# Designing a minibinder for a peptidase S9 catalytic domain

The target is a peptidase S9 prolyl oligopeptidase catalytic domain-containing protein from Chloroflexota; the sequence used may be just one domain of it.

Target sequence: MYSGLCLSIKGYADLKDVLAGAEFLKGLDYVDADNLGITGTSYGGIMSMCAVCFAPGSFQAAAPMSGYADWPELRHEVELRHLKLMDHEFGPYEQNSEAWRRSSPIYTVGNATTPCFVLHGEGDEPRSNASRAFVHRMRQHYKTVRYKTYLNEGYYVRSTENLRQMFTDVADFFDYYLKG

The site combines a strand (Gly37 to Thr41), neighbouring loops, and helices that carry Asp14, Leu25, Phe167 and Phe174. The binder has 71 residues and initially meets this surface with its first helix, three strands and a loop.

Starting binder sequence: MNKEELAEIFIEIYEIAKKAVKKPKFISFTILLPNPVAKKPMARVIYVDEDGEIEKKIIYYDEEKKEYVIN

The predicted pose of the binder on its target:
Amino acid sequence: MYSGLCLSIKGYADLKDVLAGAEFLKGLDYVDADNLGITGTSYGGIMSMCAVCFAPGSFQAAAPMSGYADWPELRHEVELRHLKLMDHEFGPYEQNSEAWRRSSPIYTVGNATTPCFVLHGEGDEPRSNASRAFVHRMRQHYKTVRYKTYLNEGYYVRSTENLRQMFTDVADFFDYYLKG
Amino acid sequence: MNKEELAEIFIEIYEIAKKAVKKPKFISFTILLPNPVAKKPMARVIYVDEDGEIEKKIIYYDEEKKEYVIN
Repeated sequence: MYSGLCLSIKGYADLKDVLAGAEFLKGLDYVDADNLGITGTSYGGIMSMCAVCFAPGSFQAAAPMSGYADWPELRHEVELRHLKLMDHEFGPYEQNSEAWRRSSPIYTVGNATTPCFVLHGEGDEPRSNASRAFVHRMRQHYKTVRYKTYLNEGYYVRSTENLRQMFTDVADFFDYYLKG
Repeated sequence: MNKEELAEIFIEIYEIAKKAVKKPKFISFTILLPNPVAKKPMARVIYVDEDGEIEKKIIYYDEEKKEYVIN
């Protein structure tokens, strides 16, 4: 049997890299160590959600774009090769469903302390449902969360005008929640 | 730094990441914004290269070049 460490480490190992990057940045002379934000797209959106749920307090504001937080549900959205990778990371789902759930950010939102602004392209169905589910779960736990979709956008934002709007929206969010 | 300046920095970082990866699958950012002293966000970029390998790079402000660079 692979150790539980192996089954959950890829998400955890990548989160460790994100947190190590945060620690490196806290050492820079222009950084307020208690006033960090995180944003990112795709896997970076996933890592933003993981940071909120598994490392509360590490960031003071988070803006996950096109993220995912429910590993059992992700099984239905990935190619076979990625499904095999997930089976390797978490063990086959049928025998390891609890480990899959415990490793999913959506089932640990009760730990969250960080305000979140969740963003997704409106046309990225069914993956946009993943963002809605995360937002819904956060609200059920009385957490601070905003949600915005962008019309005529898919997984990646393609139009220059929507890109500017998304980053302006994120900057507005950070300006409000990060002390300045 | 006002909100418009910050948004433009995010866009610059995003465009640098897109140029660095010919077939990007995903981009992740770690942004540091202490408002009175925050000058230069830093980003971590993760992507899958054409051989299927995961690559990790950092975008940061180079004080000598006075521009964002990727490493």

Every structure here, and every gain, loss or tie, is a computational estimate rather than a measurement. Each variant is made from the running best and compared with it, and all mutations are in the binder.

## Variant 1: N35R

The binder's loop residue Asn35 only grazes the target's Asn35, Leu178, Lys179 and Gly180. What does a long, positive arginine do here?

Prediction: The variant is level with the starting design by the score, and the start remains the running best. Arg35 forms a salt bridge with target Asp175, rests against target Asn35 and Leu178, and makes backbone hydrogen bonds with target Asp32 and Asn35. Binder Lys40, however, leaves target Tyr30. Exposed charges are already well solvated, which may explain why pairing them adds little.

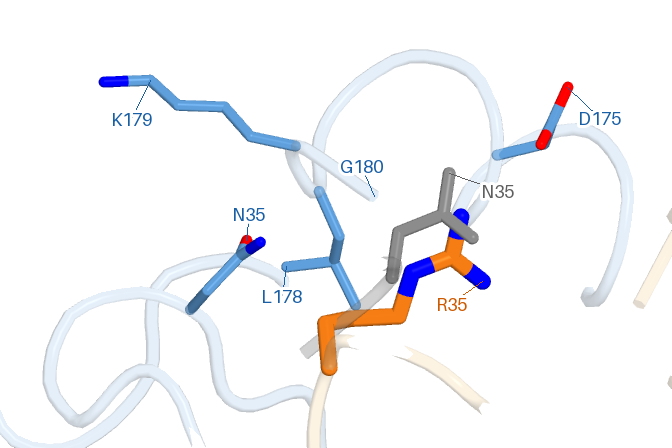
N35R near target Asn35, Asp175 and Leu178, with the old side chain gray, the new one orange and target residues blue. Each close-up shows one of several predicted models, with close polar atoms joined by dashes; the text follows the consensus of the predictions, so the two can differ.

## Variant 2: I27E and A38E

Binder Ile27, in the first strand, brushes target Thr41 and Ser42, while Ala38, in a loop, brushes target Tyr30. How do two glutamates fare?

Prediction: By the score there is little difference, so neither is kept. Glu38 settles against target Tyr30, and Glu27 stays in marginal contact. The binder shifts and gives up packing on target Ser42, Phe24 and Asp17, so gains and losses may cancel.

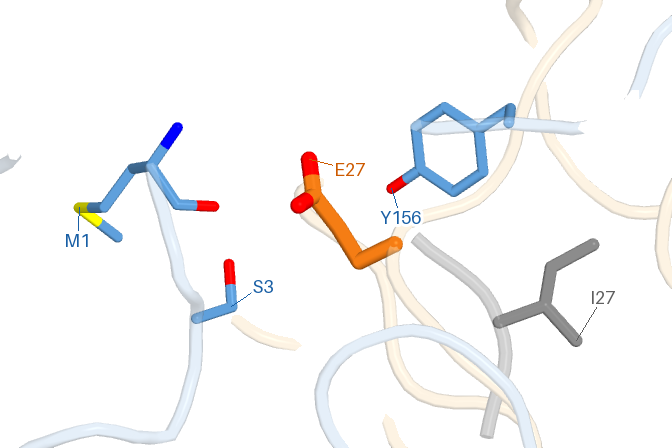
I27E with target Met1, Ser3 and Tyr156.

## Variant 3: I11F and F29I

In the binder's first helix, Ile11 lies against target Arg164 and Phe167. In its first strand, Phe29 lies over target Gly40. What happens when the helix gains a ring and the strand loses one?

Prediction: This pair is superior by the score and becomes the running best. Phe11 keeps both old partners and also reaches target Thr160 and Leu163. Ile29 hydrogen bonds backbone to backbone with target Thr41, although contacts with target Tyr30 and Phe24 are lost elsewhere. The ring plausibly covers more of the greasy helix face, while beta-branched isoleucine suits strand pairing. Neither is tested alone, so the credit belongs to the pair.

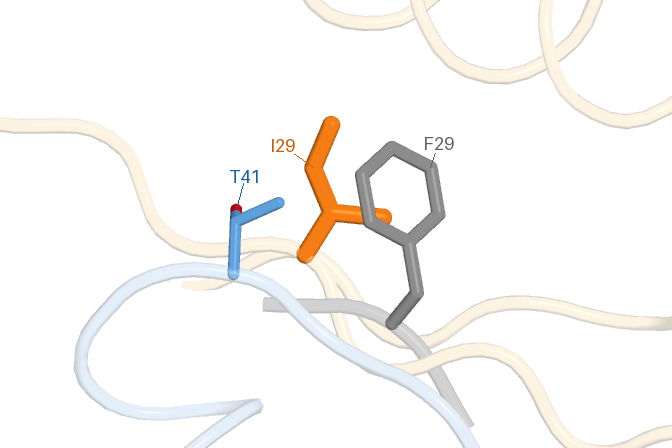
F29I beside target Thr41.

## Variant 4: F10Y and K39R

Binder Phe10, in the first helix, nestles among target Phe167, Val170, Ala171 and Phe174. Binder Lys39, in a loop, leans on target Tyr30. What follows from two conservative substitutions?

Prediction: The result is inferior by the score and is dropped. Tyr10 retains only target Phe167 and Ala171, and Arg39 finds no lasting partner. Packing on target Leu25, Asp175 and Leu178 also disappears, though binder Gly52 gains a hydrogen bond to target Lys84. A hydroxyl may be unwelcome in this nonpolar patch, but either mutation could be responsible.

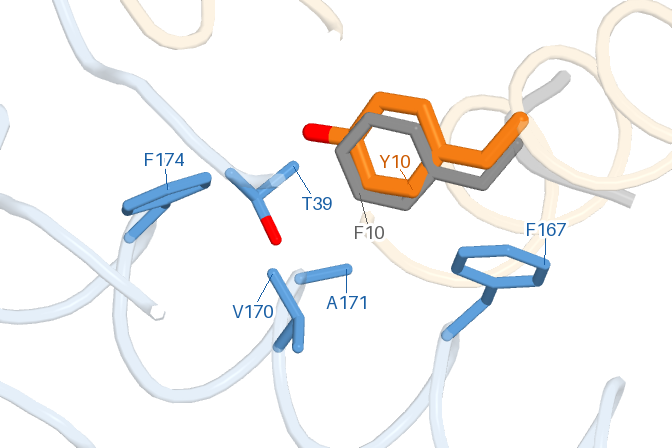
F10Y with target Thr39, Phe167, Val170, Ala171 and Phe174.

## Variant 5: A38K

In the running best, the binder's loop residue Ala38 has no persistent contact with the target. What is the effect of lysine?

Prediction: By the score, A38K is far superior, and it joins I11F and F29I in the running best. Lys38 has no persistent contact either. Elsewhere, binder Met1 now lies against target Phe174 and Asp175, with a backbone hydrogen bond to the latter, while contacts with target Ala171, Leu178 and Asn35 are lost. These changes do not clearly explain the gain. An effect on loop shape, or on overall charge near an acidic surface, is possible.

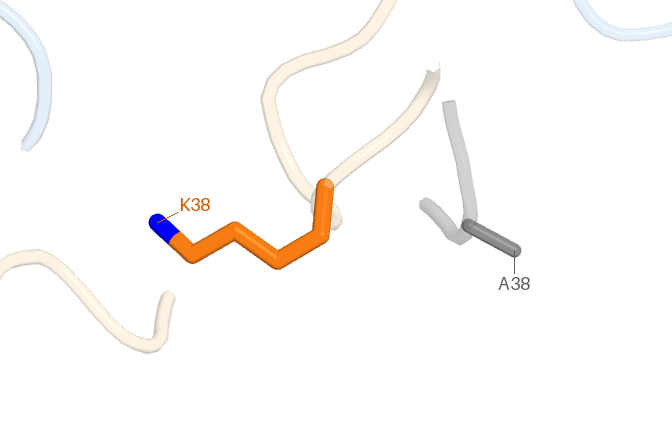
A38K, with no target residue close enough to draw.

## Variant 6: F26D and P34K

Binder Phe26, in the first strand, rests on target Tyr43. The loop residue Pro34 sits against target Leu25, Tyr30 and Val31 and shares a backbone hydrogen bond with target Asp32. How do charged replacements compare?

Prediction: They are inferior by the score and are not kept. Asp26 merely skims target Tyr156. Lys34 forms a salt bridge with target Asp29 and touches Asp32 and Leu36, but abandons the proline's nonpolar partners. The binder shifts, and its Met1 lets go. The new polar contacts probably fail to repay the lost hydrophobic packing.

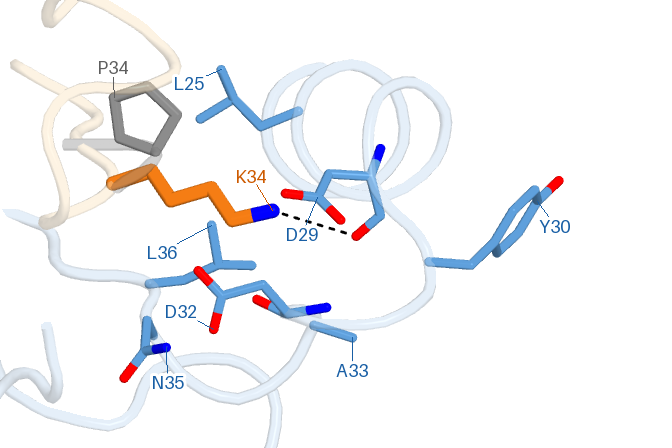
P34K among target Leu25, Asp29, Tyr30, Asp32 and Leu36.

## Variant 7: I27K and I46Q

Binder Ile27 now packs against target Tyr156 and makes a backbone hydrogen bond to it. Ile46, in the second strand, is in faint contact with target Asp14. What if both become polar?

Prediction: The score rates this variant far inferior, and the running best stands. No reliable binding arrangement emerges, so new contacts cannot be described. Removing two strand-favoring isoleucines may unsettle the binder's sheet.

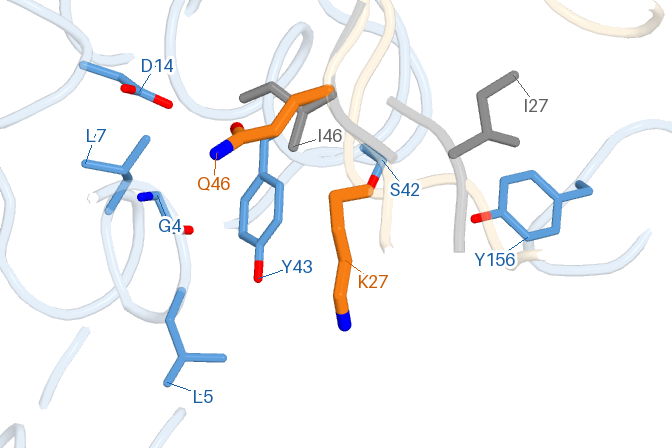
I27K and I46Q laid onto the earlier design's pose, near target Asp14, Ser42, Tyr43 and Tyr156.

## Variant 8: F26D and V37N

Binder Phe26 contacts target Tyr43, and the loop residue Val37 contacts target Gly180. What comes of aspartate and asparagine in their places?

Prediction: The combination is inferior by the score and is set aside. Asp26 only brushes target Gly4 and Tyr156, and Asn37 has no regular partner. Binder Ser28 gains a hydrogen bond to target Ser42, while binder Met1 detaches. The loss of two nonpolar contacts is a plausible cause.

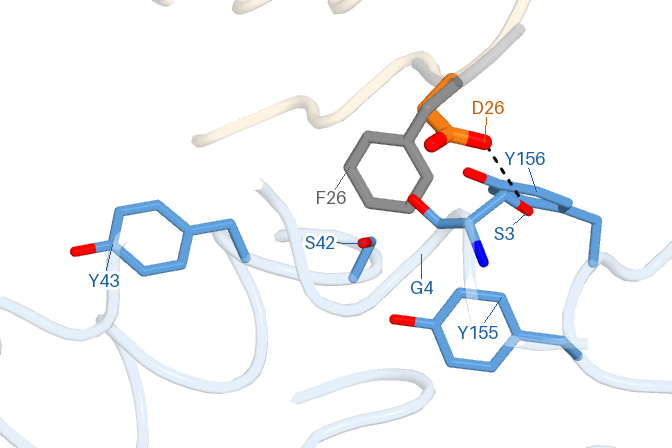
F26D near target Gly4, Ser42, Tyr43 and Tyr156.

## Variant 9: P34K and I58L

Binder Pro34 covers target Leu25, Tyr30 and Val31, whereas Ile58, in the third strand, makes no sustained target contact. How does this pairing perform?

Prediction: It is far inferior by the score, and neither mutation carries forward. Lys34 hydrogen bonds to the backbone of target Leu25 and Asp29 and lies along Asp32, Ala33 and Leu36, but leaves Tyr30 and Val31. Leu58 stays off the interface, and binder Met1 again detaches. Losing proline's rigidity might matter, though this variant cannot separate the two mutations.

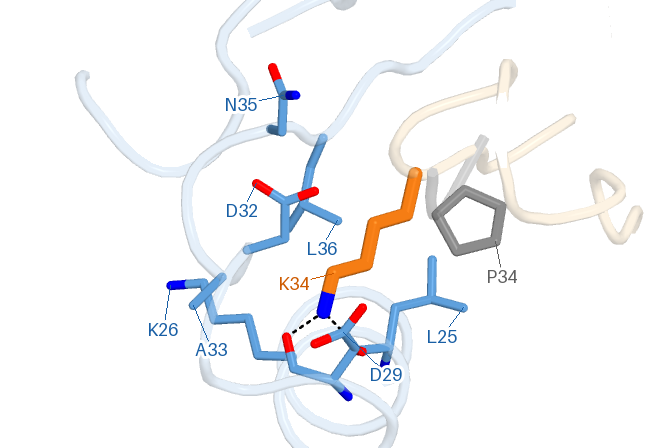
P34K with target Leu25, Asp29, Asp32, Ala33 and Leu36.

## Variant 10: V37N

Binder Val37 rests against Gly180, the target's terminal residue. What does asparagine do on its own?

Prediction: Alone, V37N is far inferior by the score and is discarded. Asn37 scarcely reaches target Gly180. Binder Met1 loses its contacts, although others appear with target Tyr12, Tyr30 and Ala171. Valine may help hold the loop in place. The drop is larger than with F26D alongside, so variant 8 is no evidence that F26D is harmful in itself.

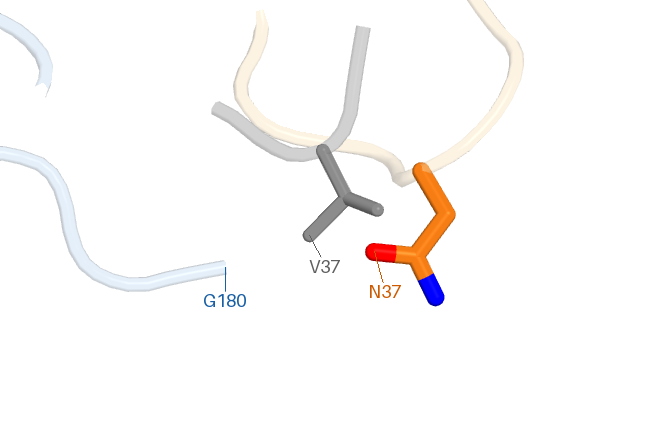
V37N beside target Gly180.

## Variant 11: I58L

Binder Ile58 has no lasting partner on the target. Does exchanging it for its isomer matter?

Prediction: The score puts I58L far inferior to the running best, which is retained. Leu58 also stays clear of the target. Binder Met1 detaches, while packing on target Ala171 and Thr41 is gained. Contacts explain little here; leucine's weaker preference for strands may affect the fold. This mutation could account for variant 9 without any contribution from P34K.

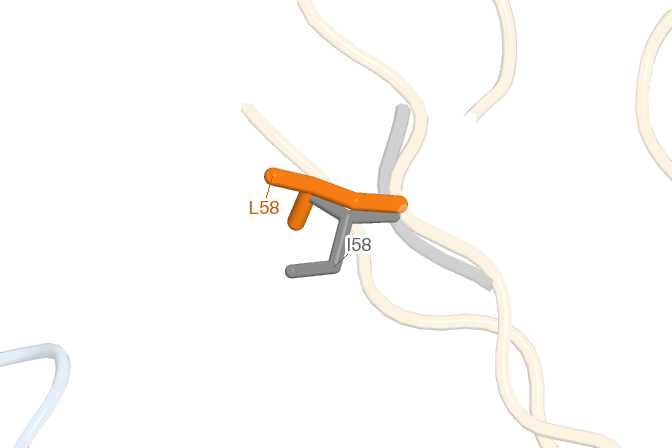
I58L, with no target residue near enough to show.

## Variant 12: I27K

Binder Ile27 meets target Tyr156 through both packing and a backbone hydrogen bond. How does lysine fare as the only mutation?

Prediction: This variant is far inferior by the score and is not adopted. Lys27 loses target Tyr156 and only grazes Ser42 and Tyr43, and binder Met1 comes away. Glutamate was tolerated here in variant 2, but alongside A38E and when Ile27 made little contact. The cost may therefore reflect the lost Tyr156 contact, the positive charge, or both.

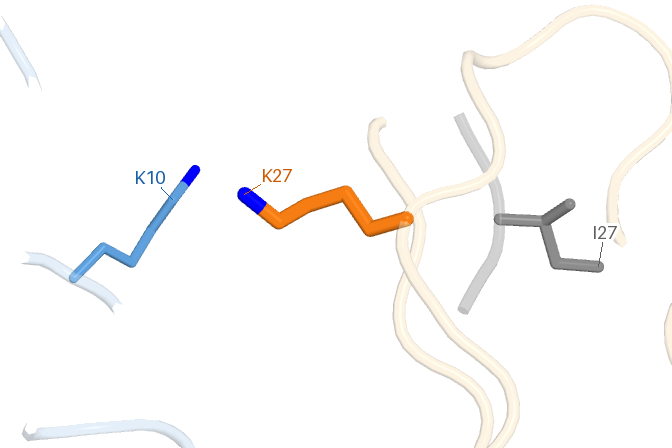
I27K with target Lys10.

## Variant 13: K25L

Binder Lys25, in the first strand, no longer has a steady target partner in the running best. What does a nonpolar leucine change?

Prediction: By the score it is inferior, so lysine stays. Leu25 finds no partner either, and the salt bridge between binder Lys56 and target Asp14 disappears. The effect seems indirect, perhaps from removing a positive charge or exposing a greasy side chain.

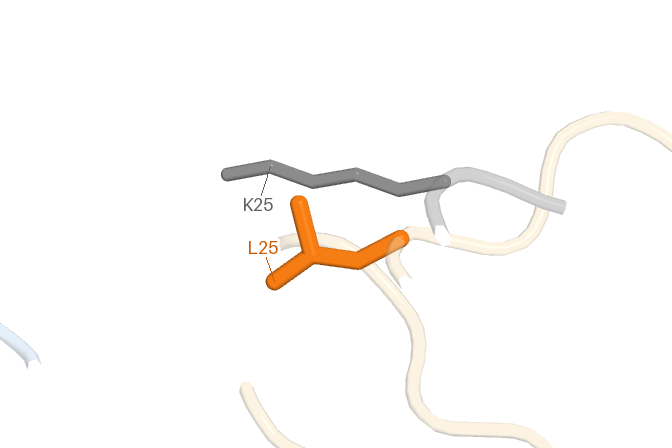
K25L, with no target residue within drawing range.

## Variant 14: P34K and M42T

Binder Pro34 and Met42, the latter in the second strand, both press on target Leu25, and the proline also meets Tyr30 and Val31. What do lysine and threonine make of this patch?

Prediction: The pair comes out far inferior by the score and is dropped. Lys34 contacts target Leu25, Asp29, Val31 and Leu36, but the shorter Thr42 hardly reaches Leu25. The binder shifts, and its Met1 detaches. Poorer coverage of Leu25 may contribute, though neither mutation is isolated.

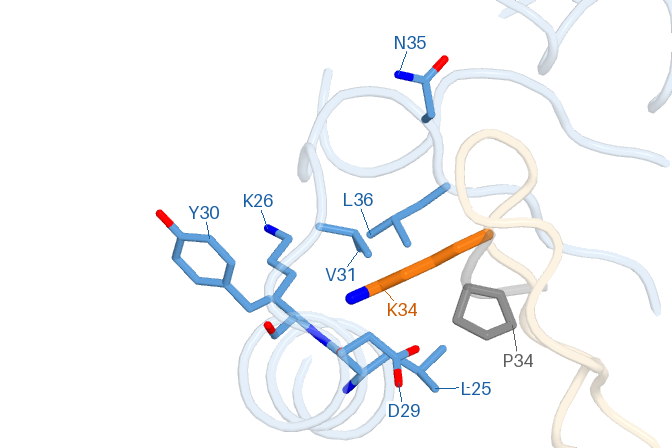
P34K near target Leu25, Asp29, Tyr30, Val31 and Leu36.

## Variant 15: M1Q and R44F

Binder Met1 lies against target Phe174 and Asp175. Arg44, in the second strand, forms salt bridges with target Asp14 and Asp17. What happens with glutamine and phenylalanine instead?

Prediction: The score is essentially unchanged, and the running best holds. Gln1 makes no stable contact, and Phe44 only skims target Asp17 and Gly21. Binder Lys40 and Met42 regain target Tyr30 and Phe24, respectively, which may compensate. The tie suggests that losing Met1's contacts is not enough to explain the earlier drops.

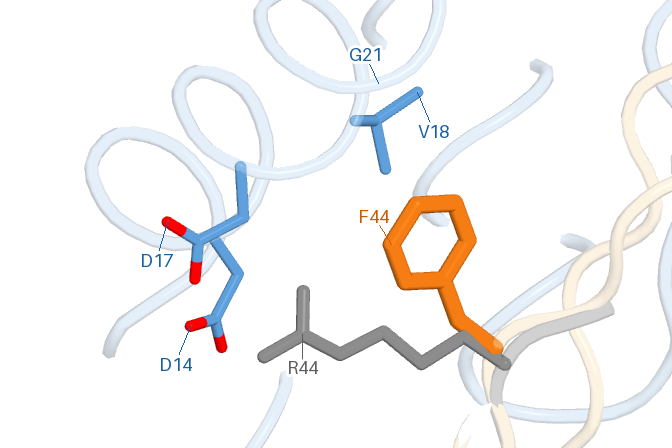
R44F with target Asp14, Asp17, Val18 and Gly21.

## The overall best design

Variant 5, carrying I11F, F29I and A38K, is the overall best. It is far superior to the start by the score, and its interface is predicted with confidence.

Final binder sequence: MNKEELAEIFFEIYEIAKKAVKKPKFISITILLPNPVKKKPMARVIYVDEDGEIEKKIIYYDEEKKEYVIN

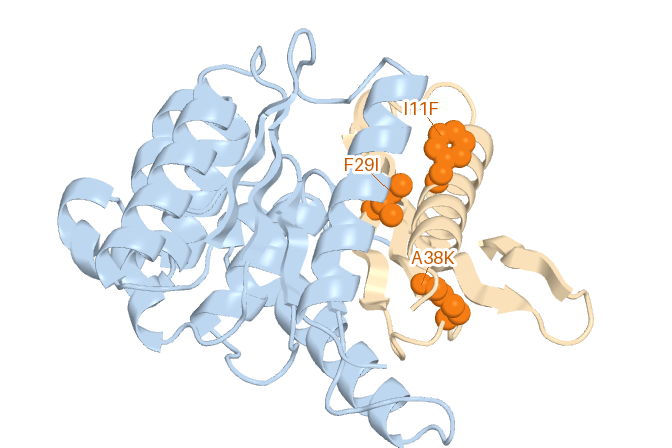
The whole final complex, with the target pale blue, the binder pale orange and side chains that differ from the start as orange spheres.

## What this target wants from a binder

The predictions favor a nonpolar helix face against target Leu163, Phe167, Val170 and Phe174, supplied by binder Leu6, Phe10, Phe11 and Tyr14. They also favor a hydrophobic strand whose Ile29, Ile31 and Leu33 pair through the backbone with target Thr41, Thr39 and Gly37. Binder Phe26 and Ile27 extend it to target Tyr43 and Tyr156. Binder Leu32, Pro34 and Met42 cover target Leu25, and Val37 meets target Gly180.

At the rim, binder Lys3, Glu8, Arg44 and Lys56 meet opposite charges on the target, but the salt bridge added by N35R brings no predicted gain, and those of Arg44 appear replaceable. Away from direct contact, the predictions favor Lys25, Lys38 and Ile58 in the binder.

The clearest mutations to avoid are I27K, V37N and I58L, followed by K25L, since each is unfavorable alone. F10Y, K39R, F26D, P34K, M42T and I46Q appear only in unfavorable pairs, so their individual effects remain uncertain.